Interviewer: The target is a DUF3168 domain-containing protein from Nocardiopsis: MASAAWPLQQAIYQRLAGDTELTAITGVHDEVPEAATYPHVLIGEVVEEPDDSHDNQGLTVAFVLHIWSKYRGYGEIGRILAHLDRLLDRRPLTVDGFELVAIFREHHRMLRDPDPTIRHCPVRYRVWLNKER

The starting design is an 82-residue minibinder: QEERYEFNDRAFERFARFLNPEERRIAEEAYERMRRAPTLEERVEIFKEFLREIFKDPEMQAFFFRQFMKFFMRPYEEEEQQ

Predicted structure:
């Protein structure tokens, strides 16, 4: 099975960056920006997981979206997280060269940065892709 | 006569691993009911009930119904040595 990392990352970026409700309240980046503004969502690495199925017809792939927000609690992260799930969780997604079977939100974490004005929320999704027919 | 379909147990088990624990319990109950159903029509109706329990809106339900028919049901194949 060919790697899905690049086409999946492109599909995620276009889904998020193309949504006016999300982009009205946060930046969206697929690479660490030289000068970060807050808040923003950074698309992290896309990792293909070991497939222990005998099916051999698909990939399970995980990716993390990093929400970065400035001080005053977790309300801003919560709003951004709700938009990420609205756009991705259990939704169809066109991934070039693959057929999406399913995409699910797995979990998130609310982290404190050593800089107390910064909040960080990594949000993990899992994706089941099959090769295109 | 009629085209027969069989349920893809491996695909359903893989799908269930994506669900949270409560949803997975619901899926397992639906799976047991579907395995015992004597017809495709009954299995389809049980799956539709399952979708309504765990997916928030009709677009999700429609999407996963299409995925169900595409990936979880396969035509019943008679073996060549039948």
């Amino acid at each position: 099975m060919a790697s899905a990392a690049w086409p999946l990352q492109q599909a995620i970026y276009q889904r998020l960056a193309g949504d006016t409700e999300l982009t009205a309240i946060t930046g969206v980046h697929d690479e660490v920006p030289e000068a970060a503004t807050y808040p923003h969502v950074l698309i992290g690495e896309v990792v293909e997981e070991p497939d222990d199925s005998h099916d051999n017809q698909g990939l399970t792939v995980a990716f993390v979206l990093h929400i970065w927000s400035k001080y005053r609690g977790y309300g801003e992260i919560g709003r951004i997280l709700a938009h990420l799930d609205r756009l991705l969780d259990r939704r169809p997604l066109t991934v070039d060269g693959f057929e999406l079977v399913a995409i699910f939100r797995e979990h998130h974490r609310m982290l404190r940065d050593p800089d107390p004005t910064i909040r960080h929320c990594p949000v993990r999704y899992r994706v089941w892709l099959n090769k295109e027919r | 006569q009629e085209e027969r379909y069989e349920f893809n147990d491996r695909a359903f088990e893989r799908f269930a691993r994506f669900l949270n624990p409560e949803e997975r319990r619901i899926a397992e109950e639906a799976y047991e009911r579907m395995r015992r159903a004597p017809t495709l029509e009954e299995r389809v109706e049980i799956f539709k009930e399952f979708l309504r329990e765990i997916f928030k809106d009709p677009e999700m339900q429609a999407f996963f119904f299409r995925q169900f028919m595409k990936f979880f049901m396969r035509p019943y194949e008679e073996e060549e040595q039948q």

How does it sit on the target?

Designer: All structures and outcomes here come from computation, with nothing measured. The binder lays helices 1 and 4 against the target's strands, with its Phe18 and Phe64 on a patch around target Phe104. On a neighbouring target loop, Arg90 forms a salt bridge with binder Glu23, while Arg91 pairs with binder Asp57 and Glu59. This design is our incumbent until a step improves on it.

Interviewer: What do E23V and D57L together do to binding?

Designer: They weaken predicted binding greatly. Glu23 in binder helix 2 and Asp57 in a loop give up the charges that pair with target Arg90 and Arg91. Hydrophobic replacements cannot form those salt bridges, a likely cause, but the variant has no reliable placement and the changes cannot be judged separately.

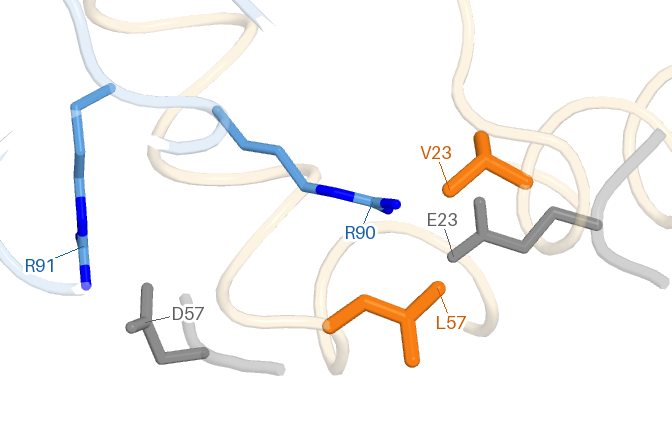
E23V and D57L are laid onto the earlier pose, with old side chains gray, new ones orange, and target Arg90 and Arg91 blue. Only one of the repeated predictions is pictured each time, with dashes for its possible hydrogen bonds; the text counts only contacts that most of the models share.

Interviewer: I only have budget for variants that improve binding. Does F18Y qualify?

Designer: It doesn't; predicted binding goes down. Phe18, in binder helix 1, rests against target Phe104, Arg126, Val127 and Trp128. Tyrosine adds hydrogen bonds to target Glu106 and Arg90 but leaves Val127, and binder Arg14 loses its bond to target Thr60. Accommodating the hydroxyl may disturb the fit.

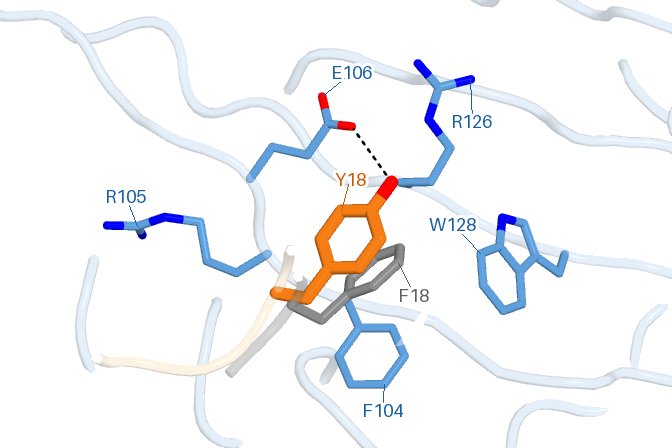
F18Y is shown with the old binder laid onto the new pose, near target Phe104, Glu106, Arg126 and Trp128.

Interviewer: Suppose R14K were present. Would this become a poorer binder?

Designer: No, a better one is predicted, and it becomes the incumbent. In binder helix 1, lysine keeps arginine's hydrogen bond to target Thr60 and its packing against Trp128. It also forms a salt bridge with target Asp51, which plausibly explains the gain.

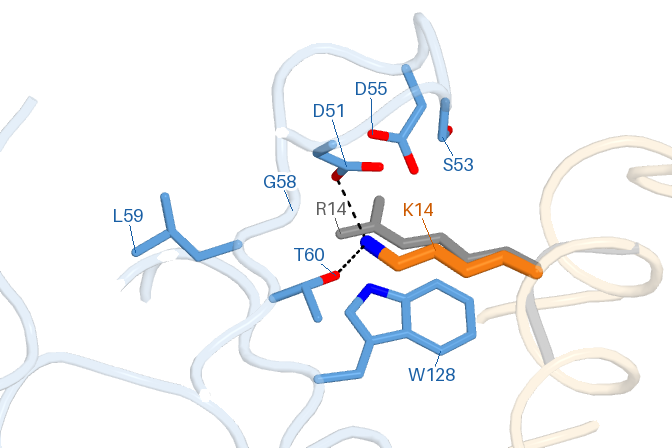
R14K is shown with target Asp51, Thr60 and Trp128.

Interviewer: What does F18L do to binding?

Designer: It weakens modelled binding, so Phe18 stays. Leucine still touches target Phe104 and Arg126 but no longer reaches Val127 or Trp128, and binder Phe64 loses contact with target Ala102. The smaller side chain seems unable to cover this broad patch.

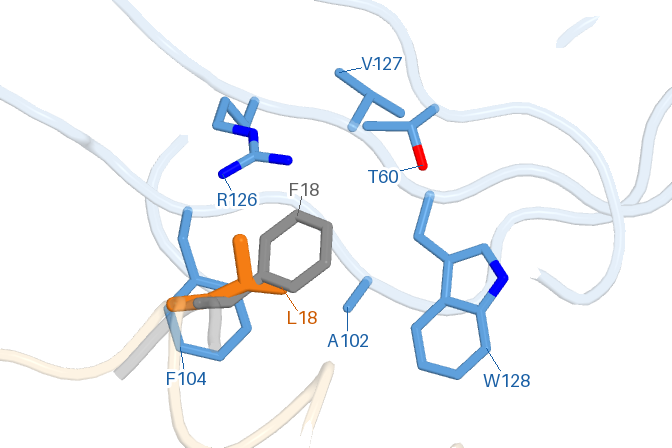
F18L appears among target Phe104, Arg126, Val127 and Trp128.

Interviewer: Does N8D with M60I earn a place in my budget?

Designer: It doesn't; predicted binding is flat, and neither is kept. Binder loop position 8 goes from no stable contact to grazing target Gln57. In helix 4, isoleucine lies against target Arg90 and Arg91 as methionine does, though binder Glu59 loses its salt bridge to Arg91.

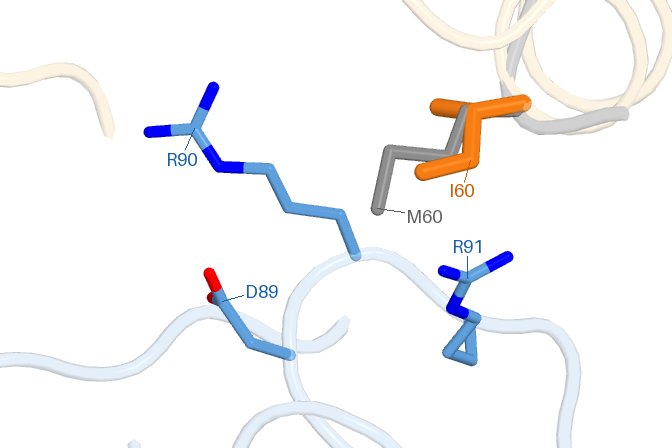
M60I is shown beside target Asp89, Arg90 and Arg91.

Interviewer: Suppose the binder carries E23D. Is it poorer?

Designer: Yes, far poorer in the prediction, so Glu23 remains. Aspartate retains the salt bridge to target Arg90, while binder Lys14 loses its hydrogen bond to target Thr60. The shorter side chain might pull the binder out of position, but the contacts don't explain so large a drop.

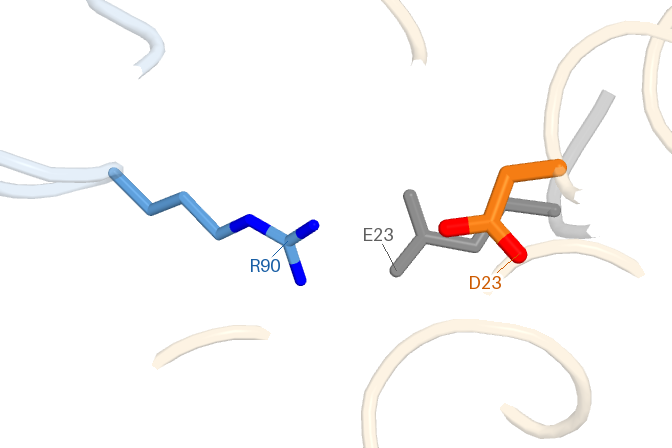
E23D is shown with target Arg90.

Interviewer: What do R17S and F64Y do together?

Designer: They strengthen predicted binding, and both join R14K in the incumbent. In binder helix 1, Arg17 only brushes target Arg126, whereas serine hydrogen-bonds to it and removes a like charge. In helix 4, Tyr64 keeps the ring's packing against target Arg90, Ala102 and Phe104 and adds a hydrogen bond to the Arg90 backbone. Either change, or both, could be responsible.

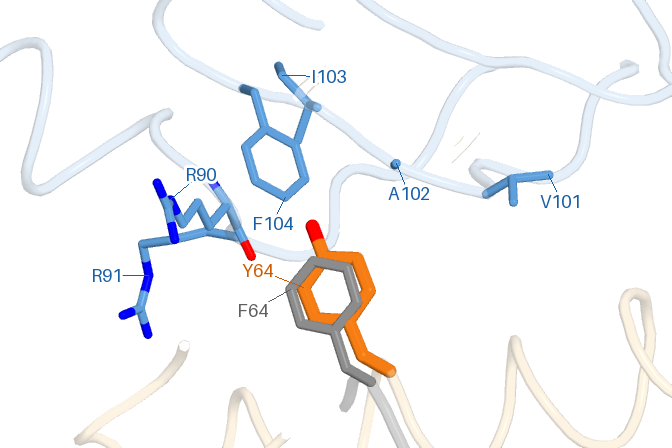
F64Y appears with target Arg90, Ala102 and Phe104.

Interviewer: If I pay only for improvements, does F55A qualify?

Designer: It doesn't; computed binding stays level, so Phe55 is retained. This binder loop residue leans on target Arg90 and Phe104, and alanine gives up that packing. New backbone hydrogen bonds, linking binder Ile54 to target Arg90 and binder Tyr64 to target Ile103, may compensate.

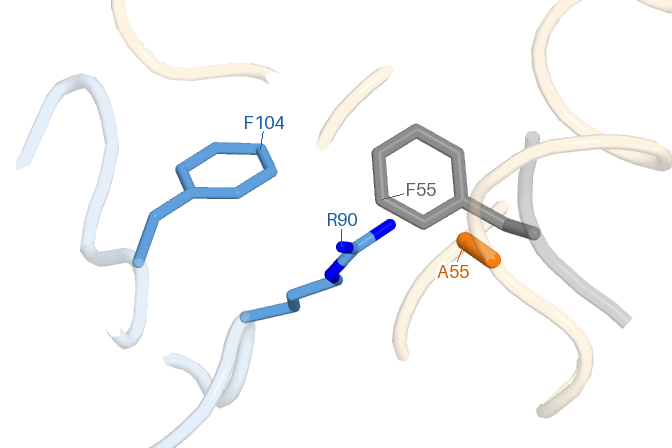
F55A is shown near target Arg90 and Phe104.

Interviewer: Would S17Y make this a poorer binder?

Designer: Yes, a poorer one by prediction, and serine stays. Binder Ser17 hydrogen-bonds to target Arg126, while tyrosine hardly touches it, much like the original arginine. A small polar residue probably fits here more easily than a bulky one.

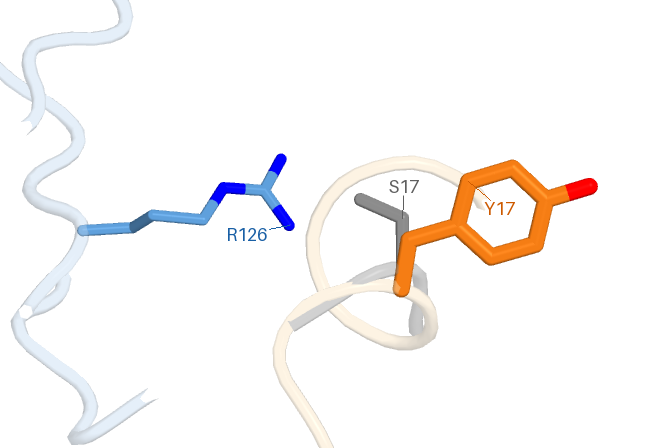
S17Y is shown beside target Arg126.

Interviewer: What does M60I do on its own?

Designer: Nothing notable; predicted binding holds steady, and the incumbent stands. Isoleucine keeps methionine's contact with target Arg91 but loses Arg90, and binder Asp57 loses its salt bridge to Arg91. Taken with the earlier M60I step, this suggests that an individual bridge to Arg91 can be spared.

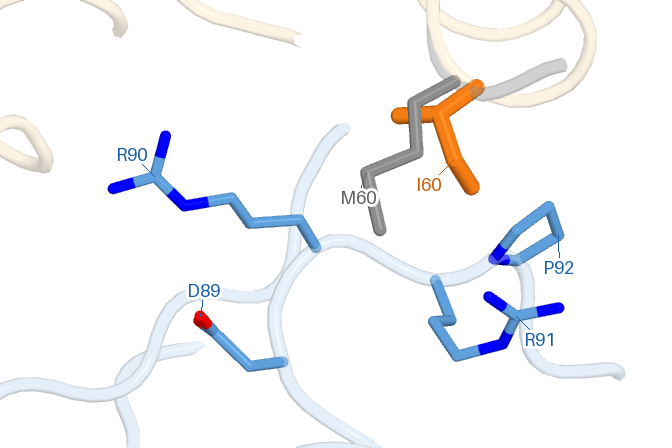
M60I appears alongside target Asp89, Arg90, Arg91 and Pro92.

Interviewer: Does F63H qualify for my budget?

Designer: It qualifies; predicted binding goes up, and the incumbent takes it on. In binder helix 4, histidine preserves phenylalanine's packing against target Pro92 and Leu100 and adds hydrogen bonds to the backbone of Leu100 and Val101. A ring with polar atoms seems to suit that exposed backbone. Binder Gln67 also shifts its hydrogen bond from target Leu100 to Glu99, which may contribute.

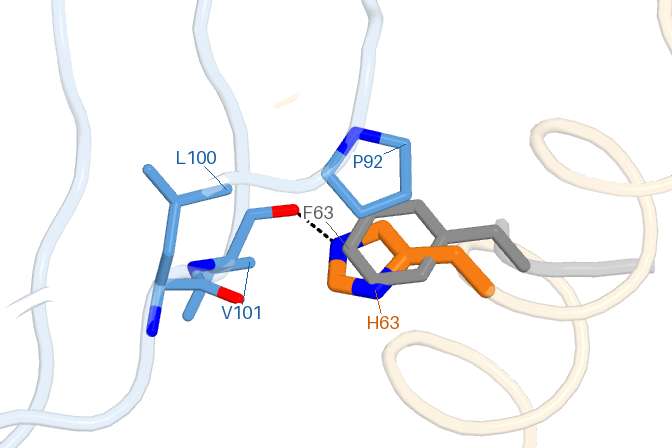
F63H is shown with target Pro92, Leu100 and Val101.

Interviewer: Suppose R52A were present. Would binding suffer?

Designer: No, it is expected to be about as good as before. Neither arginine nor alanine at this position in binder helix 3 makes lasting contact with the target, so there is probably little to lose. The change is not carried forward.

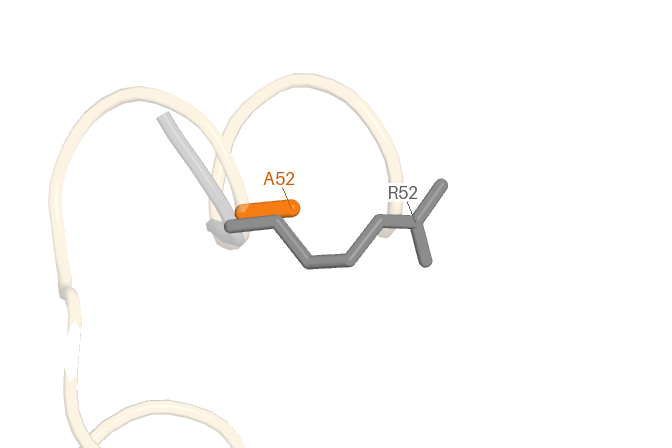
R52A is shown with no target residue close enough to draw.

Interviewer: What do R4E and M73R do to binding?

Designer: Nothing notable; modelled binding holds steady, and neither is adopted. Both alter the charge of binder loops, but neither position engages the target consistently before or after.

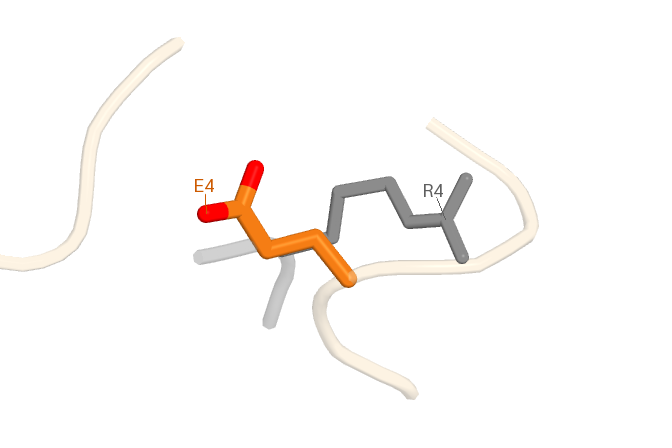
R4E is shown with no target residue in drawing range.

Interviewer: My budget still covers only gains. Does E23R qualify?

Designer: It doesn't; predicted binding falls sharply, and glutamate stays. Binder Glu23 pairs with target Arg90, whereas arginine puts a positive charge beside it. The new side chain does pack against Arg90 and form a salt bridge with target Asp89, but repulsion probably outweighs that. Binder Ser17 also loses a hydrogen bond to target Arg126, and binder Glu59 its bridge to Arg91.

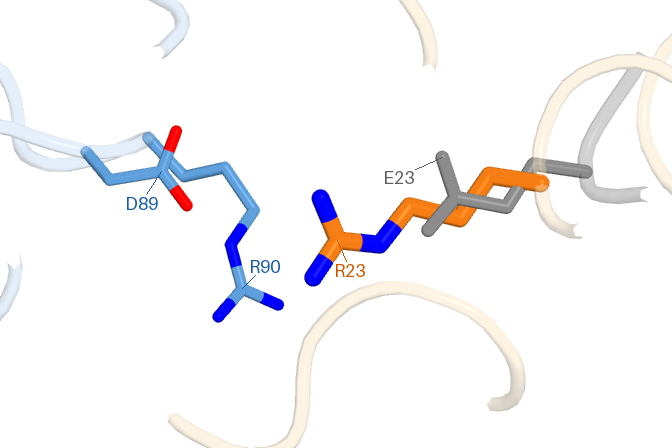
E23R appears with target Asp89 and Arg90.

Interviewer: Suppose Y64H and K70R were both present. Would the binder be poorer?

Designer: Yes, much poorer as modelled, so both are left out. Histidine only skims target Arg90, Val101 and Ala102, giving up tyrosine's packing and backbone hydrogen bond. Further along binder helix 4, Arg70 turns lysine's faint contact with target Glu99 into a salt bridge, while Phe68 comes away from target Val101 and Trp128. Losing the larger ring is the likelier cause, though this step doesn't isolate it.

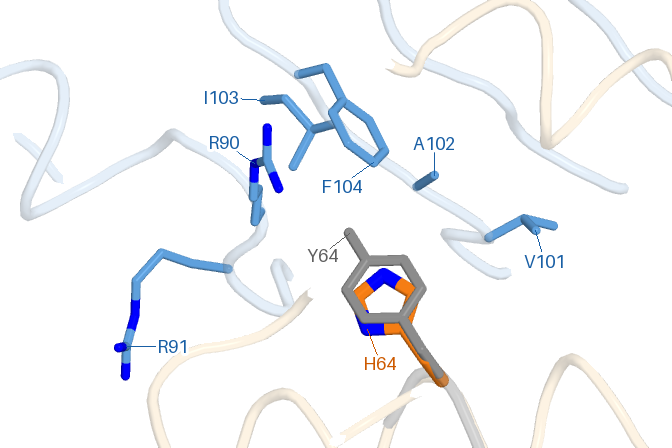
Y64H is shown among target Arg90, Val101, Ala102 and Phe104.

Interviewer: What does F18L do when paired with F72L?

Designer: The pair weakens predicted binding and is set aside. Binder Leu18 holds target Phe104 and Arg126 but lacks phenylalanine's contacts with Ala102, Val127 and Trp128. Position 72, in binder helix 4, has no persistent contact with either side chain. Since F18L also fares worse alone, it probably accounts for the loss.

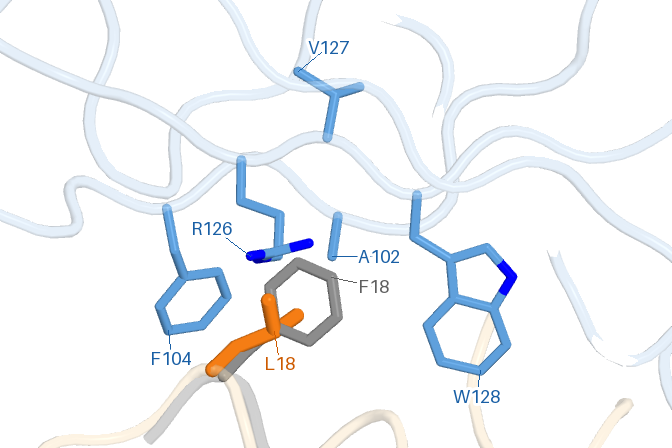
F18L appears with target Ala102, Phe104, Arg126, Val127 and Trp128.

Interviewer: Does F71L qualify as an improvement worth paying for?

Designer: It doesn't; computed binding is flat, and Phe71 stays. In binder helix 4, leucine keeps the contact with target Trp128 and also touches Val101. Hydrophobic contact here apparently doesn't require a ring.

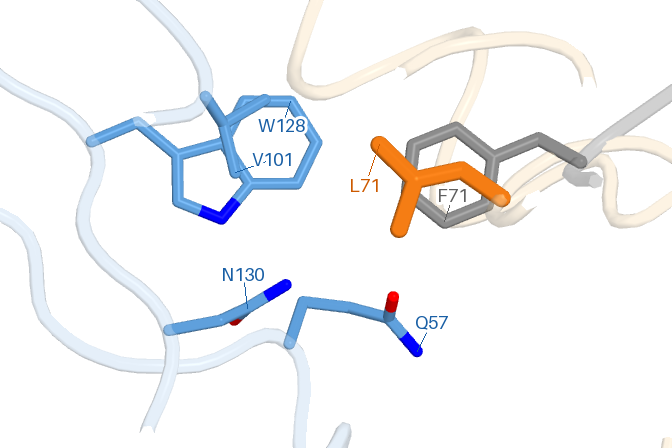
F71L is shown near target Gln57, Val101, Trp128 and Asn130.

Interviewer: Which design is best overall?

Designer: The incumbent carrying R14K, R17S, F63H and F64Y. It is predicted to bind far better than the start, with a confidently modelled interface.

Its sequence is: QEERYEFNDRAFEKFASFLNPEERRIAEEAYERMRRAPTLEERVEIFKEFLREIFKDPEMQAHYFRQFMKFFMRPYEEEEQQ

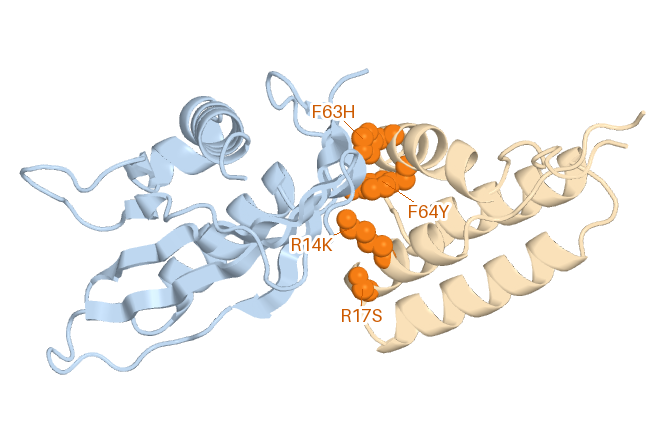
The whole final complex shows the target in pale blue and the binder in pale orange, with the side chains of R14K, R17S, F63H and F64Y as orange spheres.

Interviewer: So what does this target want from a binder?

Designer: The predictions favor large aromatic rings on the patch around target Phe104. Binder position 18 does best with phenylalanine, ahead of leucine or tyrosine. Position 64 appears to suit tyrosine, though its changes come only in pairs. Binder position 23 calls for glutamate facing target Arg90, where length seems to matter along with charge.

Around that core, they favor polar side chains with a partner in reach: binder Lys14 for target Asp51 and Thr60, a small Ser17 for target Arg126, and His63 for the target backbone at Leu100 and Val101. Binder positions 55, 60 and 71 tolerate the replacements tried, as do the outlying 4, 8, 52 and 73.

They argue against shortening or reversing the charge of binder Glu23, putting bulk at 17, and shrinking the ring at 18 or, probably, 64. New polar contacts accompany predicted gains when the residue keeps its packing, and they seem a poor trade for loosening the aromatic core.